# Mutating a nanobody against a tetracyclin repressor-like domain

The target is the tetracyclin repressor-like C-terminal domain-containing protein from Aeromicrobium.

Target sequence: MIDTAWDRLLDMIDHYADNPDRPVTVELEHTLAGLCVEAAREGSIDRELHMLATARWLSGLVAAHRVIRAMHPEVSPDDDLAVLRVIVTRWLHPARPGR

Starting nanobody, numbered sequentially along the chain: QVQLVESGGGLVQPGGSLRLSCAASGFNFDRASMNWYRQVPGQGLEWVTSIYYRDFTIYADSVKGRFTVSRDNPKSTVSLQMNSLKPEDTGVYYCMARDRANGGRRHWGQGTQVTVSS

In silico complex, binder last:
């Protein structure tokens, strides 16, 4: 199996979900931007997306997920993380393979 | 049945080393992220380090350069090599696994005590 930037992007999302005390900062944004560029080169992310803007919105989604968790502690954290992963996947994956 | 069992804790002098192990069973270890947390006296649970299924690793700033996490997928174990230990590293160390199959669930071990004292 090829080690993909997409898998590492999901790992970062999981990490920040699992560790809510880690601040969402511009450092995360920069890390995500690098992963997005690499994943687009690998064909895992839509190459037509603006990668810096995509990274800003990804980091924003990580922060928003924490707000949702605080508002709805009765919902399983694992279930909410699965929803976040679906959102990110449907947004970032190419509409057609290999475009 | 999922099990995570930590071992290797003990008493060590400042500047010393310890190696912790976490033995896992009951889930697909090869595709799981493995994580170390610690409960420091008087403080909450603190994340220490993570290792992902492709050996991507992340460390807390407070341990970077001193601790090394590794995994042995055939043996379903994760290890934490702790060097240059300080009194502030004292705590109960927990292993946590996130099984990424179909949405992932978190599993916790029962912990192993590490004491760094003169």
């Amino acid at each position: 199996m090829i080690d993909t930037a997409w898998d590492r992007l999901l790992d970062m999302i999981d990490h920040y979900a699992d560790n809510p005390d880690r601040p969402v900062t511009v450092e995360l944004e920069h890390t995500l931007a690098g992963l997005c560029v690499e994943a687009a080169r690998e064909g895992s992310i839509d190459r037509e997306l603006h990668m810096l803007a995509t990274a800003r919105w990804l980091s924003g989604l990580v922060a928003a997920h924490r707000v949702i968790r605080a508002m709805h502690p009765e919902v399983s954290p694992d279930d909410d993380l699965a929803v976040l992963r679906v959102i990110v996947t449907r947004w970032l994956h190419p509409a057609r393979p290999g475009r | 049945q999922v099990q995570l069992v930590e071992s290797g804790g003990g008493l060590v002098q400042p500047g010393g080393s310890l190696r912790l192990s976490c033995a896992a069973s009951g889930f697909n270890f090869d595709r799981a992220s493995m994580n170390w947390y610690r409960q420091v006296p008087g403080q909450g649970l603190e994340w220490v380090t993570s290792i992902y299924y492709r050996d991507f690793t992340i460390y807390a700033d407070s341990v970077k350069g001193r601790f090394t996490v590794s995994r042995d997928n055939p043996k379903s174990t994760v290890s934490l090599q702790m060097n240059s230990l300080k009194p502030e590293d004292t705590g109960v160390y927990y292993c946590m696994a996130r099984d990424r199959a179909n949405g992932g669930r978190r599993h916790w071990g029962q912990g192993t005590q590490v004491t760094v004292s003169s």

Nothing here is measured in the lab: all structures and binding effects are computational predictions.

## 1. M96F/R98D

The first template is the starting nanobody. In its CDR3, M96 grazes the target's D18, while R98 rests against the target's D14 and forms salt bridges with D18 and D78. If you make M96F/R98D, predicted binding drops sharply.

The variant has no reliable pose. An aspartate among those acidic residues would swap attraction for repulsion, though the bulkier F96 may share the blame.

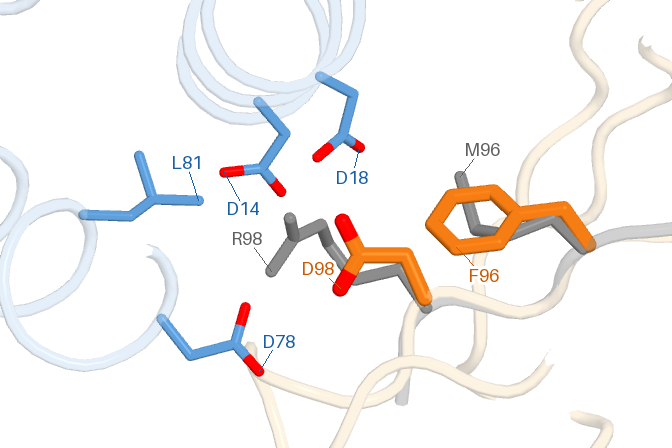
R98D and M96F near target D14, D18, D78 and L81, with old side chains in gray, new ones in orange and target residues in blue. In every panel, a dashed line is a polar contact in that particular model; the description keeps to bonds found in a majority of the models.

## 2. R54H

R54, in CDR2, lies against the target's D3. With R54H, computed affinity decreases relative to the template.

No convincing binding mode emerges. Histidine is shorter and mostly neutral, so it probably suits this acidic spot less well.

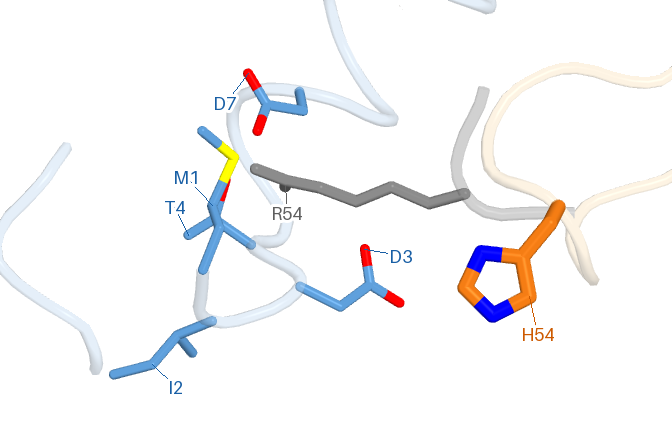
R54H near target M1, D3 and D7.

## 3. I58V

CDR2's I58 packs against the target's H15. What I58V does to predicted binding is reduce it.

The complex becomes uncertain. Valine is only one carbon smaller, but that may leave it short of the histidine ring.

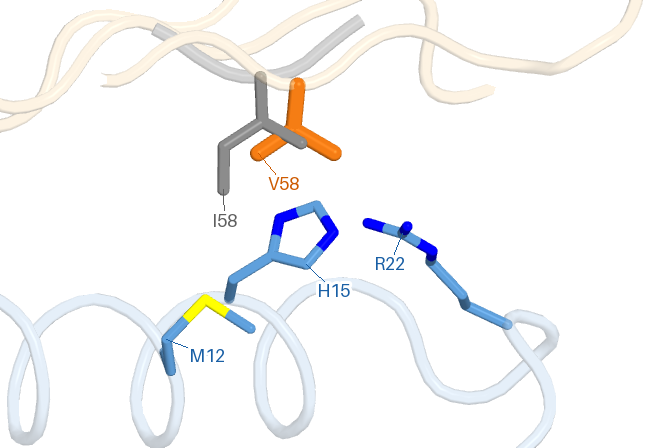
I58V with target M12, H15 and R22.

## 4. Y53E/R100M

Y53 in CDR2 leans on the target's M1. R100 in CDR3 touches the target's L10 and pairs with D11 and D14, although it also sits near the positive R85. If Y53E/R100M is made, binding is likely to be much poorer.

There is no dependable pose to inspect. Both mutations make the binder more negative, which plausibly hurts against an aspartate-rich surface.

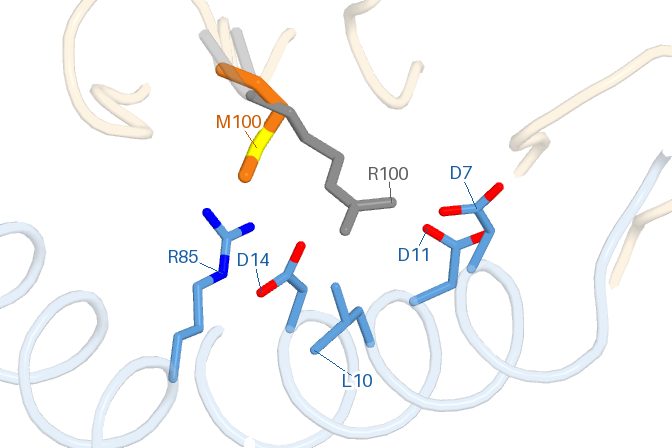
R100M near target L10, D11, D14 and R85.

## 5. R100Q

This time R100, the partner of target D11 and D14, changes alone. R100Q presumably makes the binder inferior to the template.

Its placement on the target is unresolved. Glutamine can form hydrogen bonds but not salt bridges, which suggests that the charge matters.

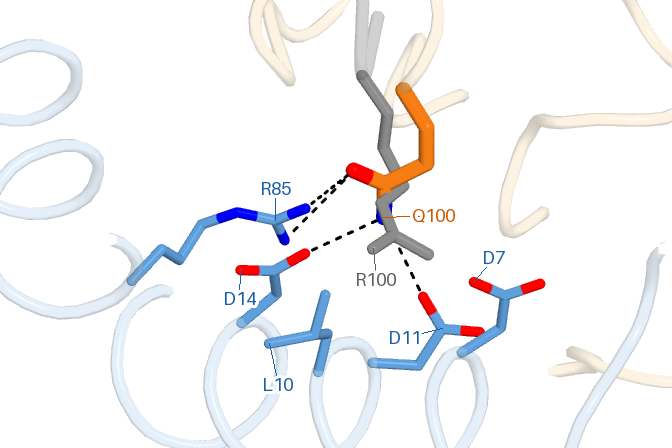
R100Q near target L10, D11, D14 and R85.

## 6. Y53S

Y53 gives up the ring that lies on the target's M1 for a small hydroxyl side chain. In the predictions, Y53S performs better than the template.

S53 hydrogen-bonds to the target's D3. The binder's R100 also gains a salt bridge with D3 and no longer sits close to the target's R85. A small polar residue seems to let the binder engage this aspartate more favorably. Y53S joins the template.

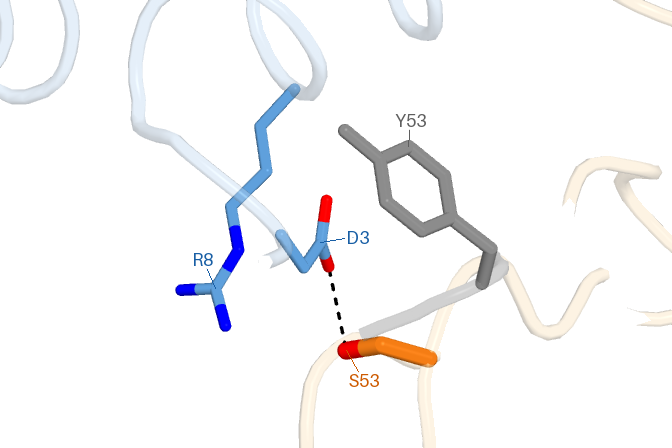
Y53S with target D3 and R8.

## 7. S53W/D55S

S53 now holds that hydrogen bond to target D3, and its CDR2 neighbor D55 only brushes target R8. Make S53W/D55S, and modelled binding falls steeply.

W53 spreads over the target's M1, D3 and D7 and still hydrogen-bonds to D3, while the binder's Y52 gains a hydrogen bond to the backbone of target D11. However, S55 makes no lasting contact, and R100 loses its salt bridge to D3. The added contacts evidently don't compensate, but either mutation could be responsible.

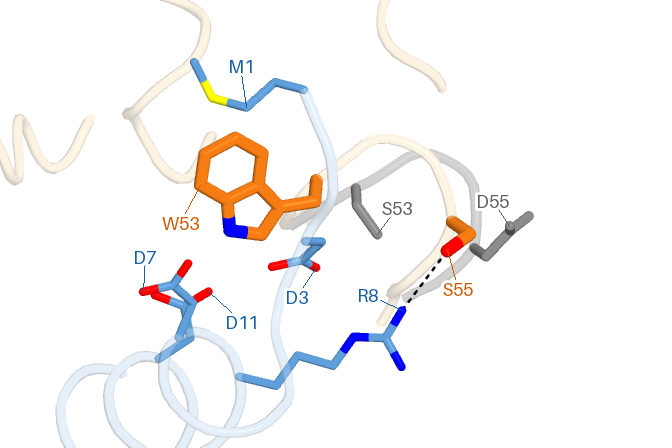
S53W and D55S with target M1, D3, D7, R8 and D11.

## 8. D30V/R100H

D30 in CDR1 scarcely reaches the target's M1, while R100 now pairs with target D3 and D11. With D30V/R100H, predicted affinity is far below the template's.

No trustworthy pose comes out. Losing the arginine's charge is the likelier cause, given R100Q, although D30V is untested alone.

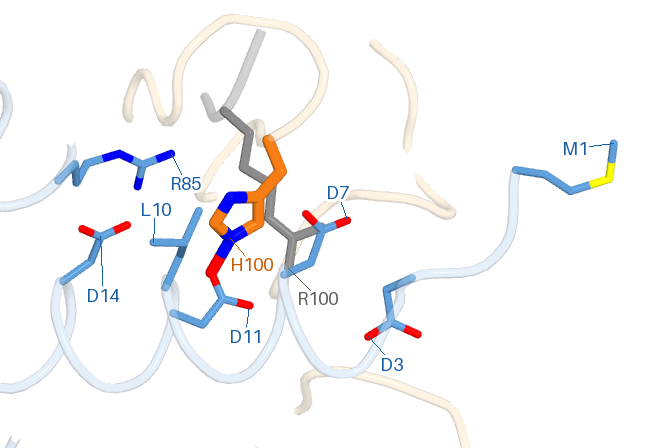
R100H near target D3, D11, D14 and R85.

## 9. F56Y/M96S

F56 in CDR2 sits against the target's R8 and M12, and M96 lightly touches target D18. The expected effect of F56Y/M96S is to weaken binding greatly.

The variant can't be placed with confidence. A hydroxyl may be unwelcome beside the target's methionine, or shrinking M96 may unsettle the base of CDR3.

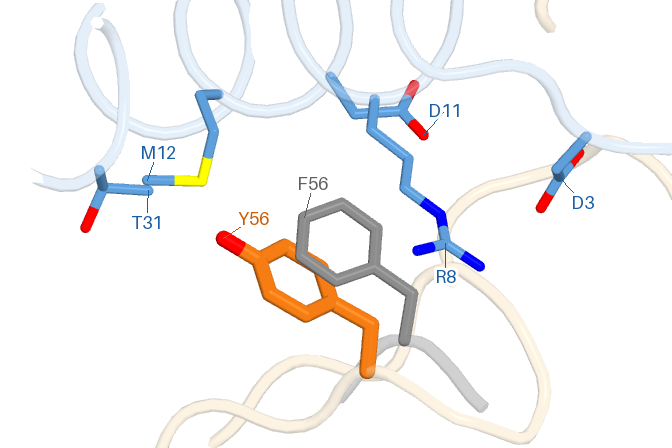
F56Y near target R8, D11 and M12.

## 10. R100I

R100, salt-bridged to target D3 and D11, becomes a branched hydrophobic residue. With R100I, binding is likely to be far poorer.

Again the pose is uncertain. Isoleucine offers the carboxylates neither charge nor hydrogen bonds, which may be why it fares even worse than glutamine did on the earlier template.

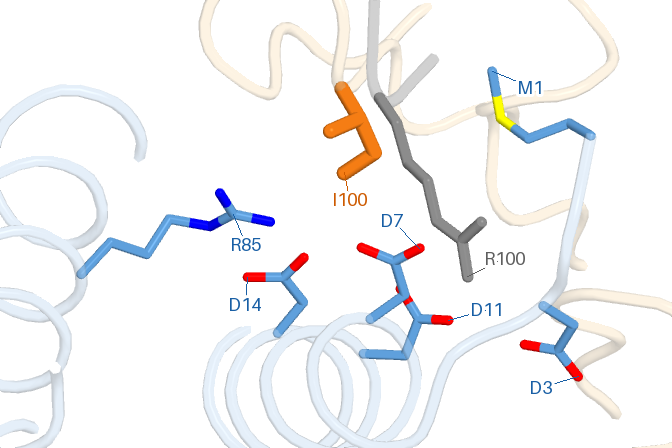
R100I near target D3, D11, D14 and R85.

## 11. Y52F/I58L

In CDR2, Y52 rests on the target's D11 and I58 on its H15. Y52F/I58L is predicted to make the binder far superior to the template.

F52 now touches both D11 and H15, and L58 reaches target M12 as well as H15. Dropping a hydroxyl and moving a methyl branch apparently fit the binder more snugly against this helix, though neither mutation can be credited alone. The gain comes even though R100 loses its bridge to target D3 and R98 ends up near the like-charged target R85. Both mutations enter the template, alongside Y53S.

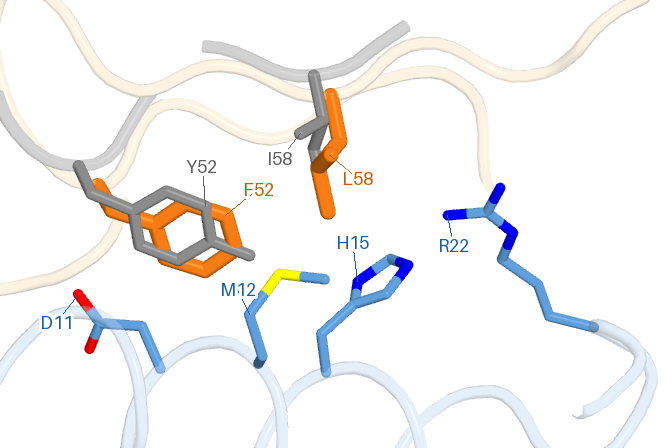
Y52F and I58L with target D11, M12, H15 and R22.

## 12. R100G

In the new template, R100 keeps its salt bridge to the target's D11. R100G, which removes the side chain, performs worse in the predictions.

The complex still has a pose, but G100 makes no persistent contact. The lost charge pair is the simplest explanation, and added loop flexibility may contribute.

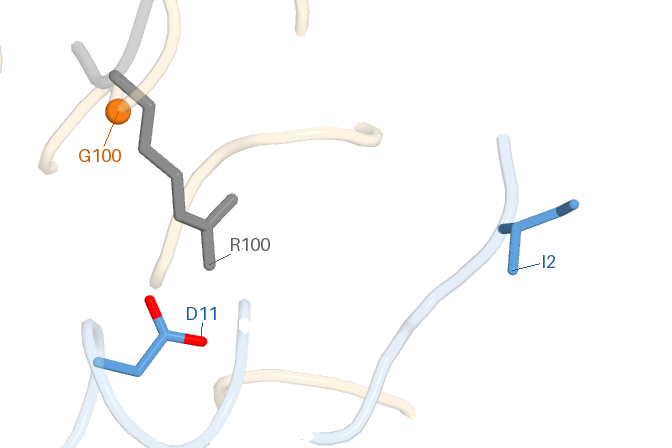
R100G with target I2 and D11.

## 13. R105K

R105 in CDR3 has only a glancing contact with the target's D78. If you make R105K, predicted binding stays about where it was.

K105 is just as peripheral and keeps the positive charge, which probably explains the tolerance. Elsewhere, the binder's F56 picks up target D11, while D55 comes near the like-charged target D3. The template retains R105.

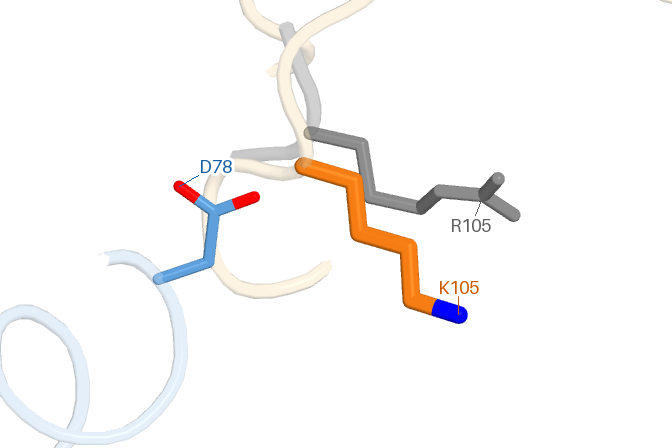
R105K beside target D78.

## 14. F52W/G104V

F52 lies over the target's D11 and H15, and G104 in CDR3 skims target D78 and R85. With F52W/G104V, computed affinity decreases sharply.

W52 keeps the same partners, and V104 packs against target D78 and L81. The binder's R31 reaches target M1, and R100 regains target D3. But S53 loses its hydrogen bond to D3, and R98 loses its salt bridge to D78 as it moves away from R85. The extra bulk, at one site or both, seems to displace useful polar contacts.

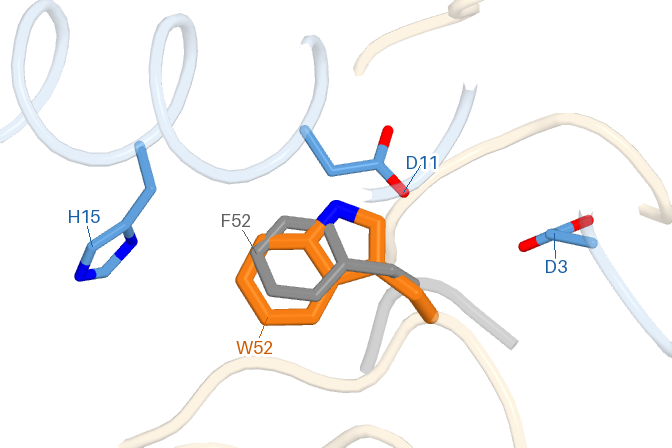
F52W with target D3, D11 and H15.

## 15. F56S

The ring of F56 covers the target's R8 and M12. F56S is predicted to reduce binding substantially.

S56 has no stable partner. The binder's L58 also loses target M12, and framework residue Y37 stops packing against target N19. New contacts from F52 to M12 and from R54 to target D3 don't make up the difference. The phenyl ring probably anchors the surrounding hydrophobic patch.

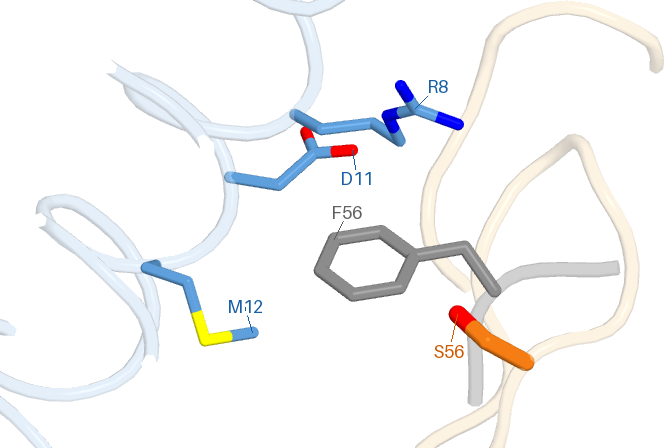
F56S with target R8, D11 and M12.

## 16. R31Y/F52T

R31 in CDR1 has no steady contact with the target, whereas F52 packs against target D11 and H15. If R31Y/F52T is made, binding is likely to be much poorer.

No clear pose is found. Threonine is probably too small to replace the ring, although R31Y also removes a positive charge and may contribute.

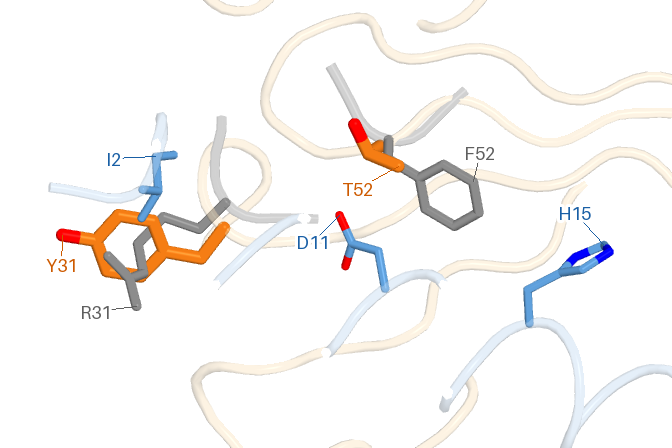
F52T and R31Y with target I2, D11 and H15.

## What the predictions favor

The best design is variant 11, carrying Y52F/Y53S/I58L. Its modelled interface is confident, and its predicted binding is far better than the starting nanobody's.

Final sequence: QVQLVESGGGLVQPGGSLRLSCAASGFNFDRASMNWYRQVPGQGLEWVTSIFSRDFTLYADSVKGRFTVSRDNPKSTVSLQMNSLKPEDTGVYYCMARDRANGGRRHWGQGTQVTVSS

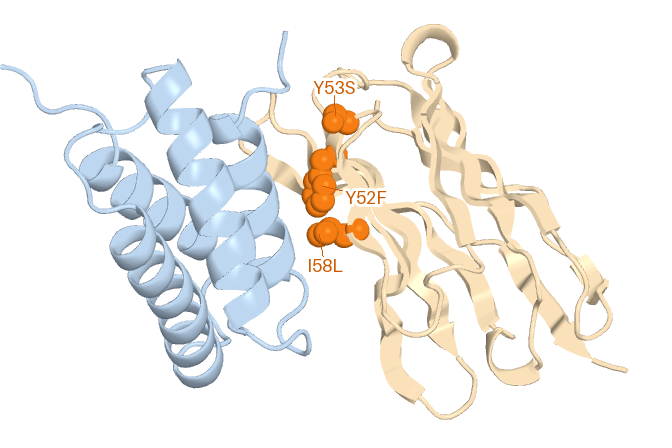
The whole final complex, with the target in pale blue, the binder in pale orange and the side chains that differ from the start as orange spheres.

The predictions favor close hydrophobic packing from CDR2 against the target's R8, D11, M12 and H15. That means phenylalanine at binder position 56, and phenylalanine at 52 together with leucine at 58. At 53, a small hydrogen-bonding serine suits the target's D3.

The target's aspartates call for positive charge from CDR3. R100 pairs with D11, and every replacement tried there lowers predicted binding. R98 and R106 both pair with D18 and D78. In the framework, Y37 hydrogen-bonds to target N19, and W47 lies against target H15, N19 and R22. The roles of Y37, W47 and R106 rest on the modelled contacts alone, since none is mutated here.

The predictions argue against replacing R54 with histidine, giving up the charge at R100, or shrinking positions 56 and 58. On the evidence of double mutants only, they also discourage an acidic residue at 98, a small one at 52, and tryptophan at 52 or 53.